Substitutions in a minibinder against MazG

Target, MazG: MNQINEPAKTFDYIEEAHVTASDKYYGDRVPLAYFRETIAEAVEALNKLDAIKKTMFYGRDAGVPAPEANAATLAKLPEWISDHPDRDAAAVNVIHAIIGKATEAGELLEALSAAAEGEAFDAVNALEEVGDGFWYDALLLRAIGSNFGEAQSVNIAKLRRRFPNAFTEFDANNRDLFEERKILEQGA

Starting binder, 63 residues: RRRSRRARFSPEDAALLEELREAAREVMGPDGEAFANFVENAAADMDSAQTRRHFLTIIEILR

Predicted structure:
């Protein structure tokens, strides 16, 4: 057990990531109809990706068109991603994780679309979808030889470098700092 | 009960960690200490090559 500890704060990724969050919302600049149409198009495409996922990784008949004779297929995609034959299995997991992460984001988009139609937002469902997204993140991180700590460290370093005057504590008396950060974000 | 040595890094990697702490303090001010401790802890299960790569990556981003 470490016996000489500085009284430093415990690192909490959720709170540290929030330091650089904006509280501004310009919803009055986005037409509701355009938003609904855009989400519907995205969900349609993500449902097609979900069908590809079910076919490719679970062998299900999910309505994906059968390959035509002599047409190219995805059989060699792992080899195109891999830089060594020993990494072909990891490349399969990379493909799976990327598609899976996208389809889980689609689930959240459906929930947001329903809320825009007046339905109550289901926070328990959102928590479940966040967890499903973490599963795909774990699959990807493992496949590239990384971990959550490494990814979170890189993320925080980048955000704090980009926004050096970021909101540093959750503190109600620092309200005016949001306007200062808005000015910095306009420079990005 | 867990027994771990805080300084598990080669002299070269320990020097990189100190450089990382300095860069973190310059960018994050008081928050830099907790961040650097988090980076150090995230490296606990890394081998030396991964540790070196990670520390250098963080330093490059911060500078």
């Amino acid at each position: 057990m470490n016996q000489i500890n500085e009284p430093a704060k415990t690192f909490d990724y959720i709170e540290e990531a929030h330091v650089t969050a904006s509280d501004k919302y310009y919803g009055d600049r986005v037409p509701l109809a355009y938003f609904r149409e855009t989400i519907a198009e995205a969900v349609e495409a993500l449902n097609k990706l979900d069908a590809i996922k079910k076919t490719m990784f679970y062998g299900r008949d999910a309505g994906v068109p059968a390959p035509e004779a002599n047409a190219a297929t995805l059989a060699k995609l792992p080899e195109w991603i891999s830089d060594h034959p020993d990494r072909d299995a990891a490349a399969v997991n990379v493909i799976h994780a990327i598609i899976g992460k996208a389809t889980e984001a689609g689930e959240l988009l459906e929930a947001l679309s329903a809320a825009a139609e007046g339905e109550a937002f289901d926070a328990v469902n959102a928590l479940e979808e966040v967890g499903d997204g973490f599963w795909y993140d774990a699959l990807l991180l493992r496949a590239i030889g990384s971990n959550f700590g490494e990814a979170q460290s890189v993320n925080i370093a980048k955000l704090r470098r980009r926004f050096p005057n970021a909101f540093t504590e959750f503190d109600a008396n620092n309200r005016d700092l949001f306007e200062e950060r808005k000015i910095l974000e306009q420079g990005a | 009960r867990r027994r771990s040595r805080r300084a598990r890094f080669s002299p070269e990697d320990a020097a990189l960690l100190e450089e990382l702490r300095e860069a973190a303090r310059e960018v994050m001010g008081p928050d830099g200490e907790a961040f650097a401790n988090f980076v150090e802890n995230a490296a606990a299960d890394m081998d030396s090559a991964q540790t070196r790569r990670h520390f250098l990556t963080i330093i490059e981003i911060l500078r």

The binder's second and third helices lie against a target helix spanning G149 to R161. Binder F35 and F38 also reach target F11 in a nearby loop, while binder D31 forms salt bridges with target K9 and R160 and sits close to the like-charged E16. All structures and binding outcomes here are computed predictions, and none has been measured experimentally. Substitutions always refer to the binder, and each variant is built on and compared with the current lead, initially the starting design.

Variant 1. D31Y/L62M changes the salt-bridging aspartate in helix 2 and a helix 3 leucine that rests on target A157, its backbone hydrogen-bonded to R161. Predicted affinity decreases sharply. The binder has no reliable placement, so its new contacts are unknown. Tyrosine cannot form the original salt bridges, but the effect cannot be separated from that of L62M.

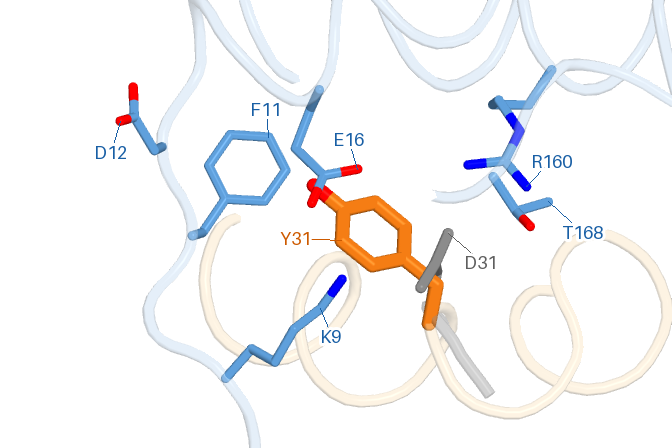
D31Y overlaid on the earlier pose near target K9, E16 and R160, with the old side chain gray, the new one orange and target residues blue. Only one of the repeated predictions is pictured each time, with dashes for its possible hydrogen bonds; a bond that most other predictions lack is treated as absent in the text.

Variant 2. M46R/I58F/I61V/L62I alters a loop methionine touching target E150 and three helix 3 residues that together cover target S153, V154, A157 and K158. The variant is expected to be a much weaker binder. No dependable complex emerges. The helix 3 side chains remain nonpolar, so their altered size and branching may spoil the fit, although the new arginine could also contribute.

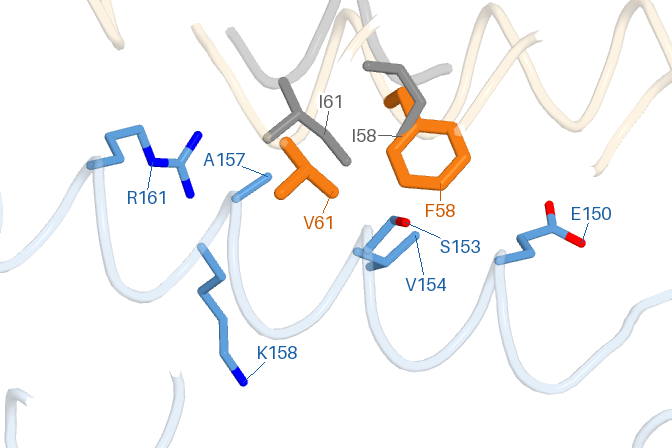
I61V and I58F beside target S153, V154, A157 and K158.

Variant 3. F35Y/H54F replaces a phenylalanine lying against target F11, S153, I156 and A157, and a histidine against target E150. It comes out ahead in the prediction and becomes the current lead. Y35 gives up A157 but keeps the other contacts and hydrogen-bonds to the S153 backbone. F54 touches both E150 and S153, and the backbone of binder A42 gains a hydrogen bond to target N147. The added polar bonds and broader ring packing probably account for the gain, though neither substitution is tested alone.

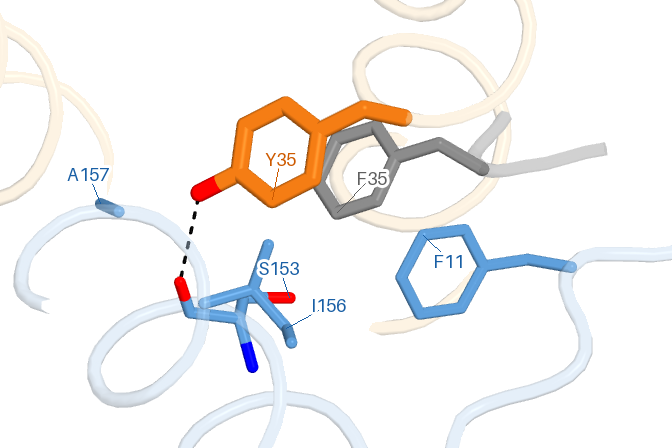
F35Y with target F11, S153, I156 and A157.

Variant 4. Y35A/F54K/T57A/R63E changes both newly installed rings, along with T57 and R63, which only graze target V154 and R161, respectively. It underperforms badly in silico, and its position on the target is uncertain. Removing the aromatic surface that covers target F11, E150, S153 and I156 is the most plausible cause.

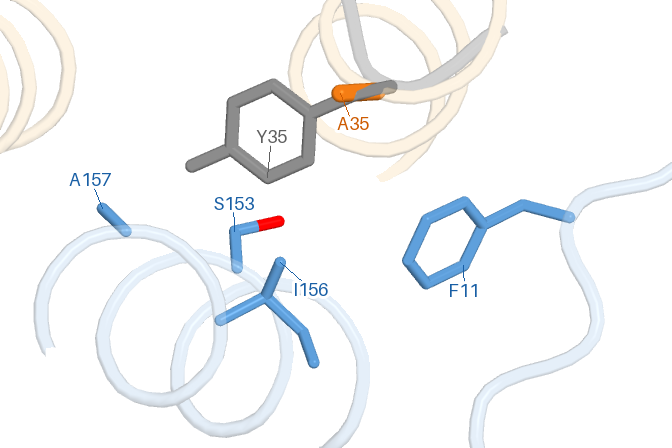
Y35A superimposed on the earlier pose, with target F11, S153 and I156.

Variant 5. In V39I/A42G/I61Q/R63N, the original V39 and R63 make marginal contact with target S153 and R161, A42 meets N147 and G149, and I61 lies on A157 and K158. The result is far inferior by the score, with no well-defined binding mode. Glycine may loosen helix 2, and glutamine puts a polar group where isoleucine supplied nonpolar packing.

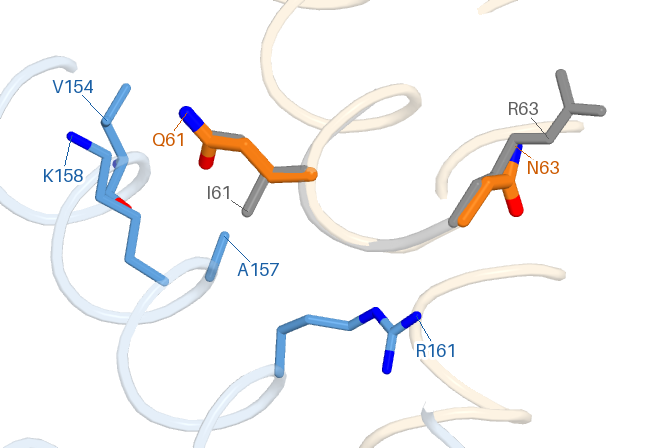
I61Q and R63N laid onto the earlier pose, near target A157, K158 and R161.

Variant 6. V39E/F54M/T57V/I61Y combines changes at the lightly engaged V39 and T57 with changes at F54, on target E150 and S153, and I61, on target A157 and K158. Predicted affinity falls steeply, and the binder cannot be placed with confidence. Loss of the ring at 54, extra bulk at 61 or a new negative charge at 39 could each be responsible.

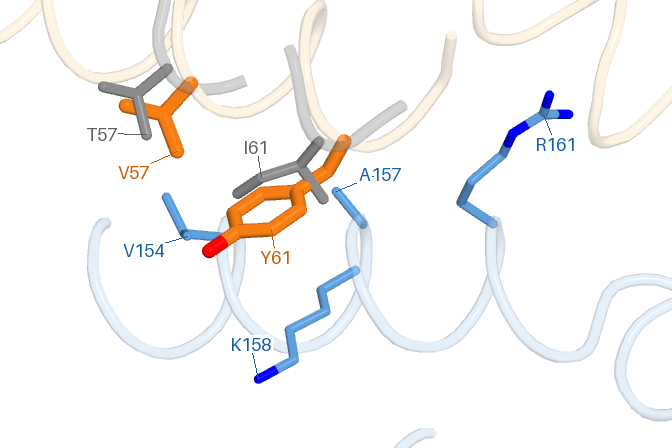
I61Y and T57V near target V154, A157 and K158.

Variant 7. Y35H/I61D exchanges the tyrosine bonded to the target S153 backbone and the isoleucine over target A157 and K158. It comes out far behind in the prediction. H35 retains the hydrogen bond but no longer packs against S153, while D61 still meets A157 and K158. Binder F54 and T57 gain contact with target V154, but F38 loses Q152 and L62 loses its bond to R161. A smaller, more polar ring and a carboxylate against the A157 methyl group probably suit these surfaces poorly, even though many contacts persist.

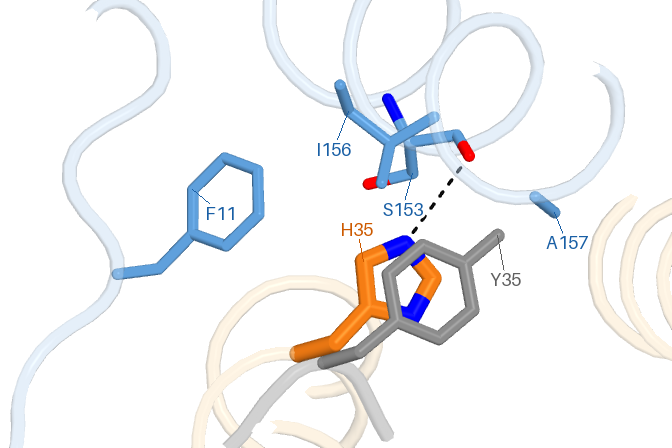
Y35H among target F11, S153, I156 and A157.

Variant 8. D31E/F38T/T57Y/L62Q affects the salt bridge to target R160, the ring spanning target F11, G149 and Q152, a slight contact with V154, and the leucine on A157. A much weaker binder is expected, and no trustworthy pose is obtained. D31E preserves the charge, so the likelier causes are the lost nonpolar packing at 38 and 62 or the bulk added at 57.

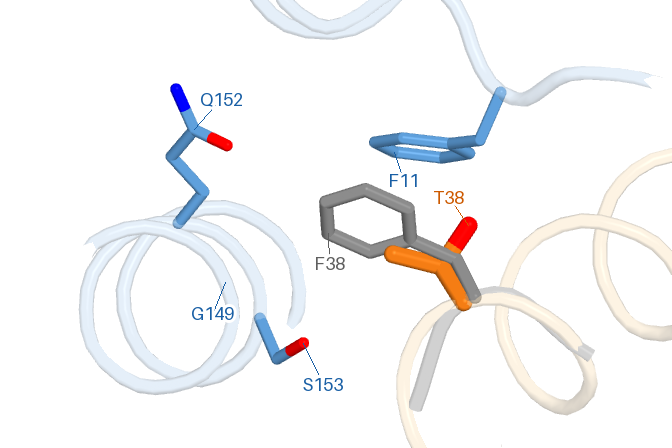
F38T overlaid on the earlier pose, with target F11, G149 and Q152.

Variant 9. V27T/R63F replaces a helix 1 valine touching target R160 and the terminal arginine that brushes target R161. This variant is inferior by the score. T27 makes only faint contact with R160, and a backbone hydrogen bond to R161 now comes from F63 instead of L62. Threonine resembles valine in shape but is more polar, which may weaken packing along the arginine side chain.

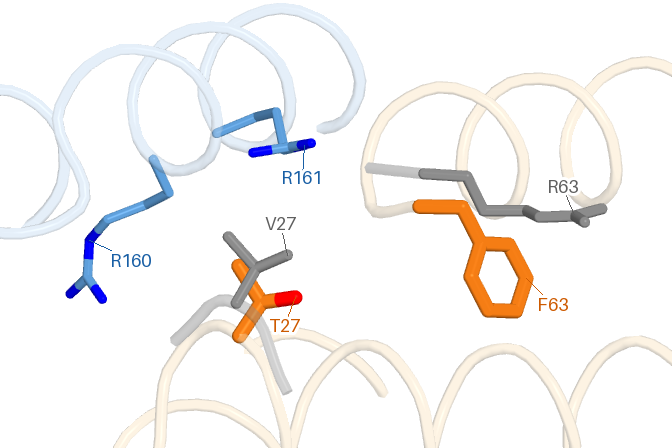
V27T and R63F beside target R160 and R161.

Variant 10. D31R/A34P/M46L/T57Q reverses the charge of the aspartate between target E16 and R160, replaces the methionine on target E150, and changes two residues that scarcely reach target F11 and V154. Predicted affinity increases, and all four substitutions enter the current lead. R31 now contacts target D171 and N174, P34 meets T10, L46 meets S146, and Q57 and F54 both lie against V154. Binder P30 reaches target R175, while V27 leaves R160 and Q50 trades a hydrogen bond to the G145 backbone for one to E150. Relief of the repulsion with E16 and the wider footprint plausibly outweigh the lost salt bridge, but individual contributions are unresolved.

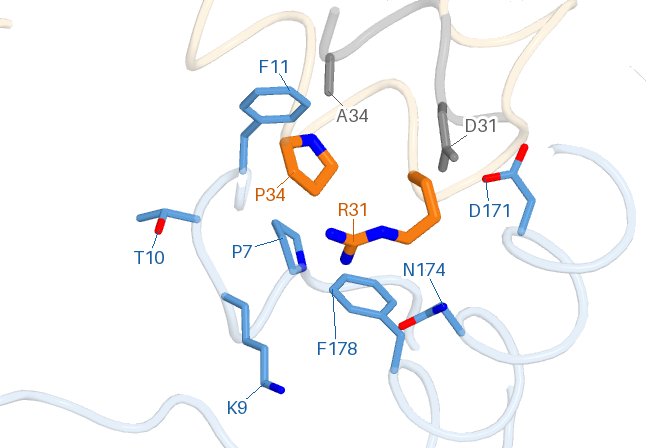
D31R and A34P with target T10, F11, D171 and N174.

Variant 11. M28S/L46Y/Q57A/E60S changes residues that contact target R160, S146, V154 and, marginally, R161, in that order. It underperforms the current lead by a wide margin in silico and yields no credible complex. The shorter side chains at 28 and 57 probably surrender packing, and tyrosine may be too large for the space beside S146.

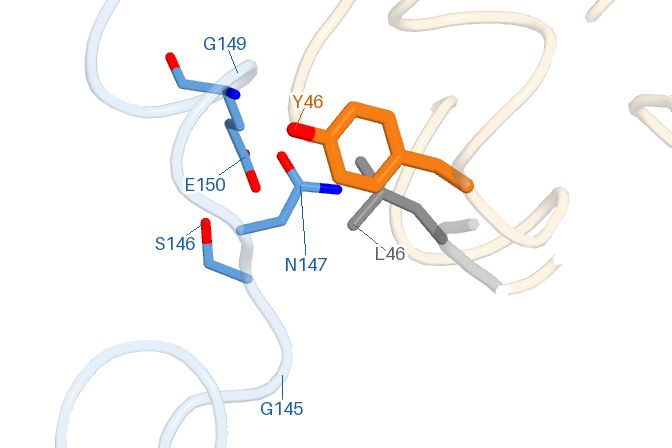
L46Y superimposed on the earlier pose, near target G145, S146 and E150.

Variant 12. S48P/Q50R alters two helix 3 residues: a serine with no lasting target contact and the glutamine hydrogen-bonded to target E150. The variant is expected to be a stronger binder and takes over as the current lead. R50 forms a salt bridge with E150, hydrogen-bonds to the backbones of target I144 and G145, and lies along G145 and S146. Binder L46 also picks up E150. Arginine's charge and multiple hydrogen-bond donors suit this combination of a carboxylate and backbone carbonyls, making it the likely source of the gain. P48 stays clear of the target, although an effect on the helix cannot be excluded.

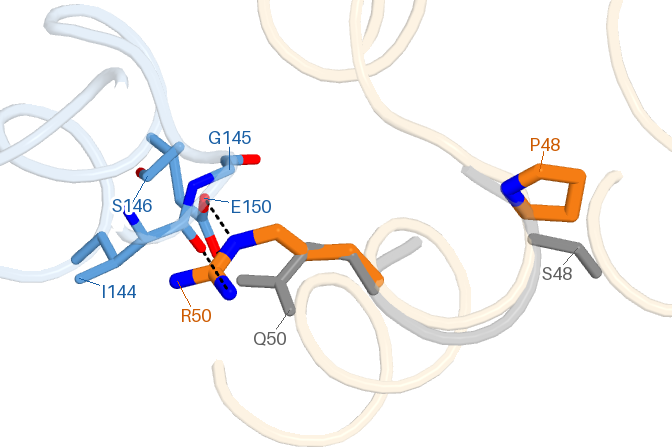
Q50R and S48P with target I144, G145, S146 and E150.

Variant 13. M28E/F54Y/E60R/R63I replaces the methionine on target R160, the ring over target E150, S153 and V154, a glutamate with no consistent contact, and the arginine whose backbone bonds to target R161. Predicted affinity drops greatly, with no settled pose. The added hydroxyl may not fit at 54, or R60 may be repelled by the basic K158 to R161 stretch of the target, but the cause remains open.

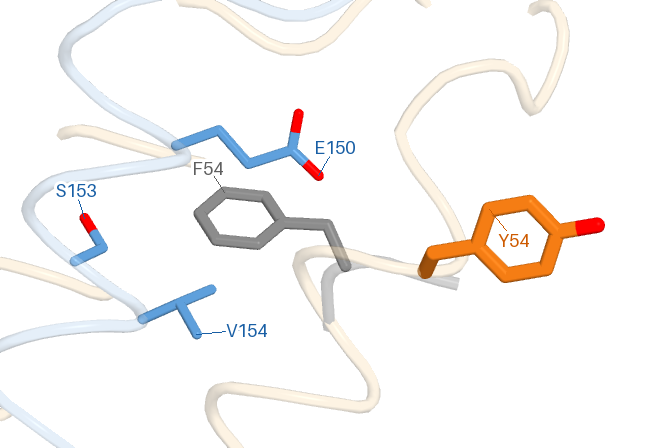
F54Y laid onto the earlier pose, beside target E150, S153 and V154.

Variant 14. F38Y/L46M modifies the ring against target F11, G149 and Q152 and the leucine against target S146 and E150. It comes out behind in the prediction. Y38 hydrogen-bonds to Q152 instead of packing against it, and M46 keeps only E150. Binder P30 loses a contact it had acquired with target F178, and R50 no longer packs against E150. The new hydrogen bond apparently fails to compensate for the reduced packing.

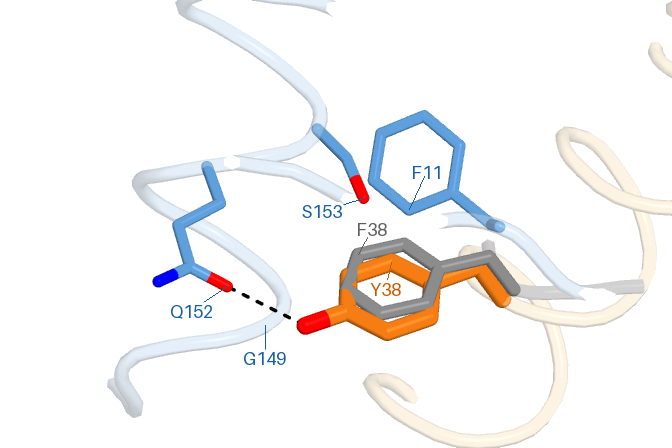
F38Y with target F11, G149, Q152 and S153.

Variant 15. R31Y/Y35F replaces the arginine, which in the current lead forms a salt bridge with target E16 and contacts D171 and N174, and the tyrosine bonded to the target S153 backbone. The variant is predicted to be a weaker binder. Y31 touches target K9, F170, D171 and N174 and hydrogen-bonds to N174, while binder P30 shifts from F178 to D171. F35 preserves the packing but cannot make the hydrogen bond. Losing that bond and the salt bridge probably costs more than the new contacts return.

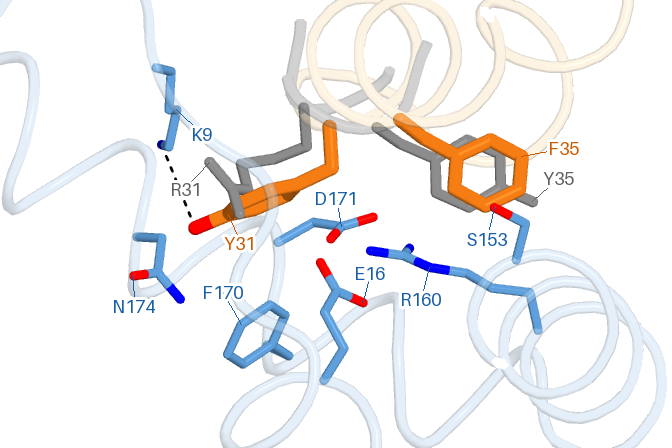
R31Y and Y35F with target K9, E16, S153, F170, D171 and N174.

The best design is variant 12, which carries D31R/A34P/F35Y/M46L/S48P/Q50R/H54F/T57Q. It is far superior to the starting design by the score, and its interface is predicted with confidence.

Final binder: RRRSRRARFSPEDAALLEELREAAREVMGPRGEPYANFVENAAADLDPARTRRFFLQIIEILR

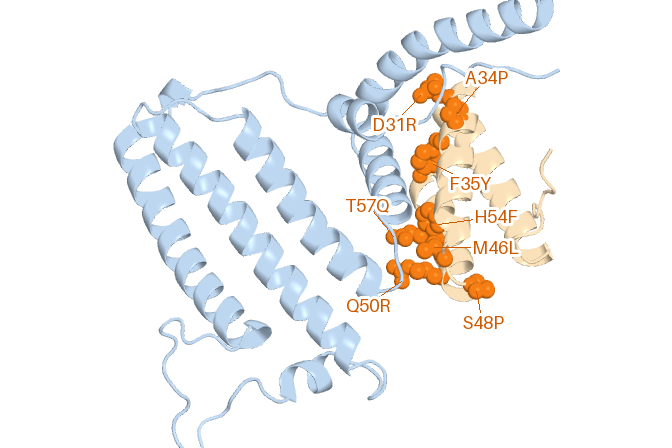
The final complex, with the target pale blue, the binder pale orange and side chains that differ from the start shown as orange spheres.

The predictions favor an aromatic core along the target helix: tyrosine at binder position 35, spanning target F11 and I156 and bonding to the S153 backbone, with phenylalanines at 38, over F11 and G149, and at 54, over E150 to V154. Aliphatic I58, I61 and L62 extend this surface to target A157 and K158, and M28 covers R160. Around the core, the predictions favor arginine at 31, near target E16 and D171, and at 50, between E150 and the I144 and G145 backbones. A compact A42 beside target G149 and leucine at 46 against S146 complete the interface.

The predictions disfavor shrinking the core rings, placing polar residues at 61 or 62, reshaping the aliphatic cluster, and exchanging packing or a salt bridge for a new hydrogen bond. Because every variant combines substitutions, these preferences are inferences from groups of changes.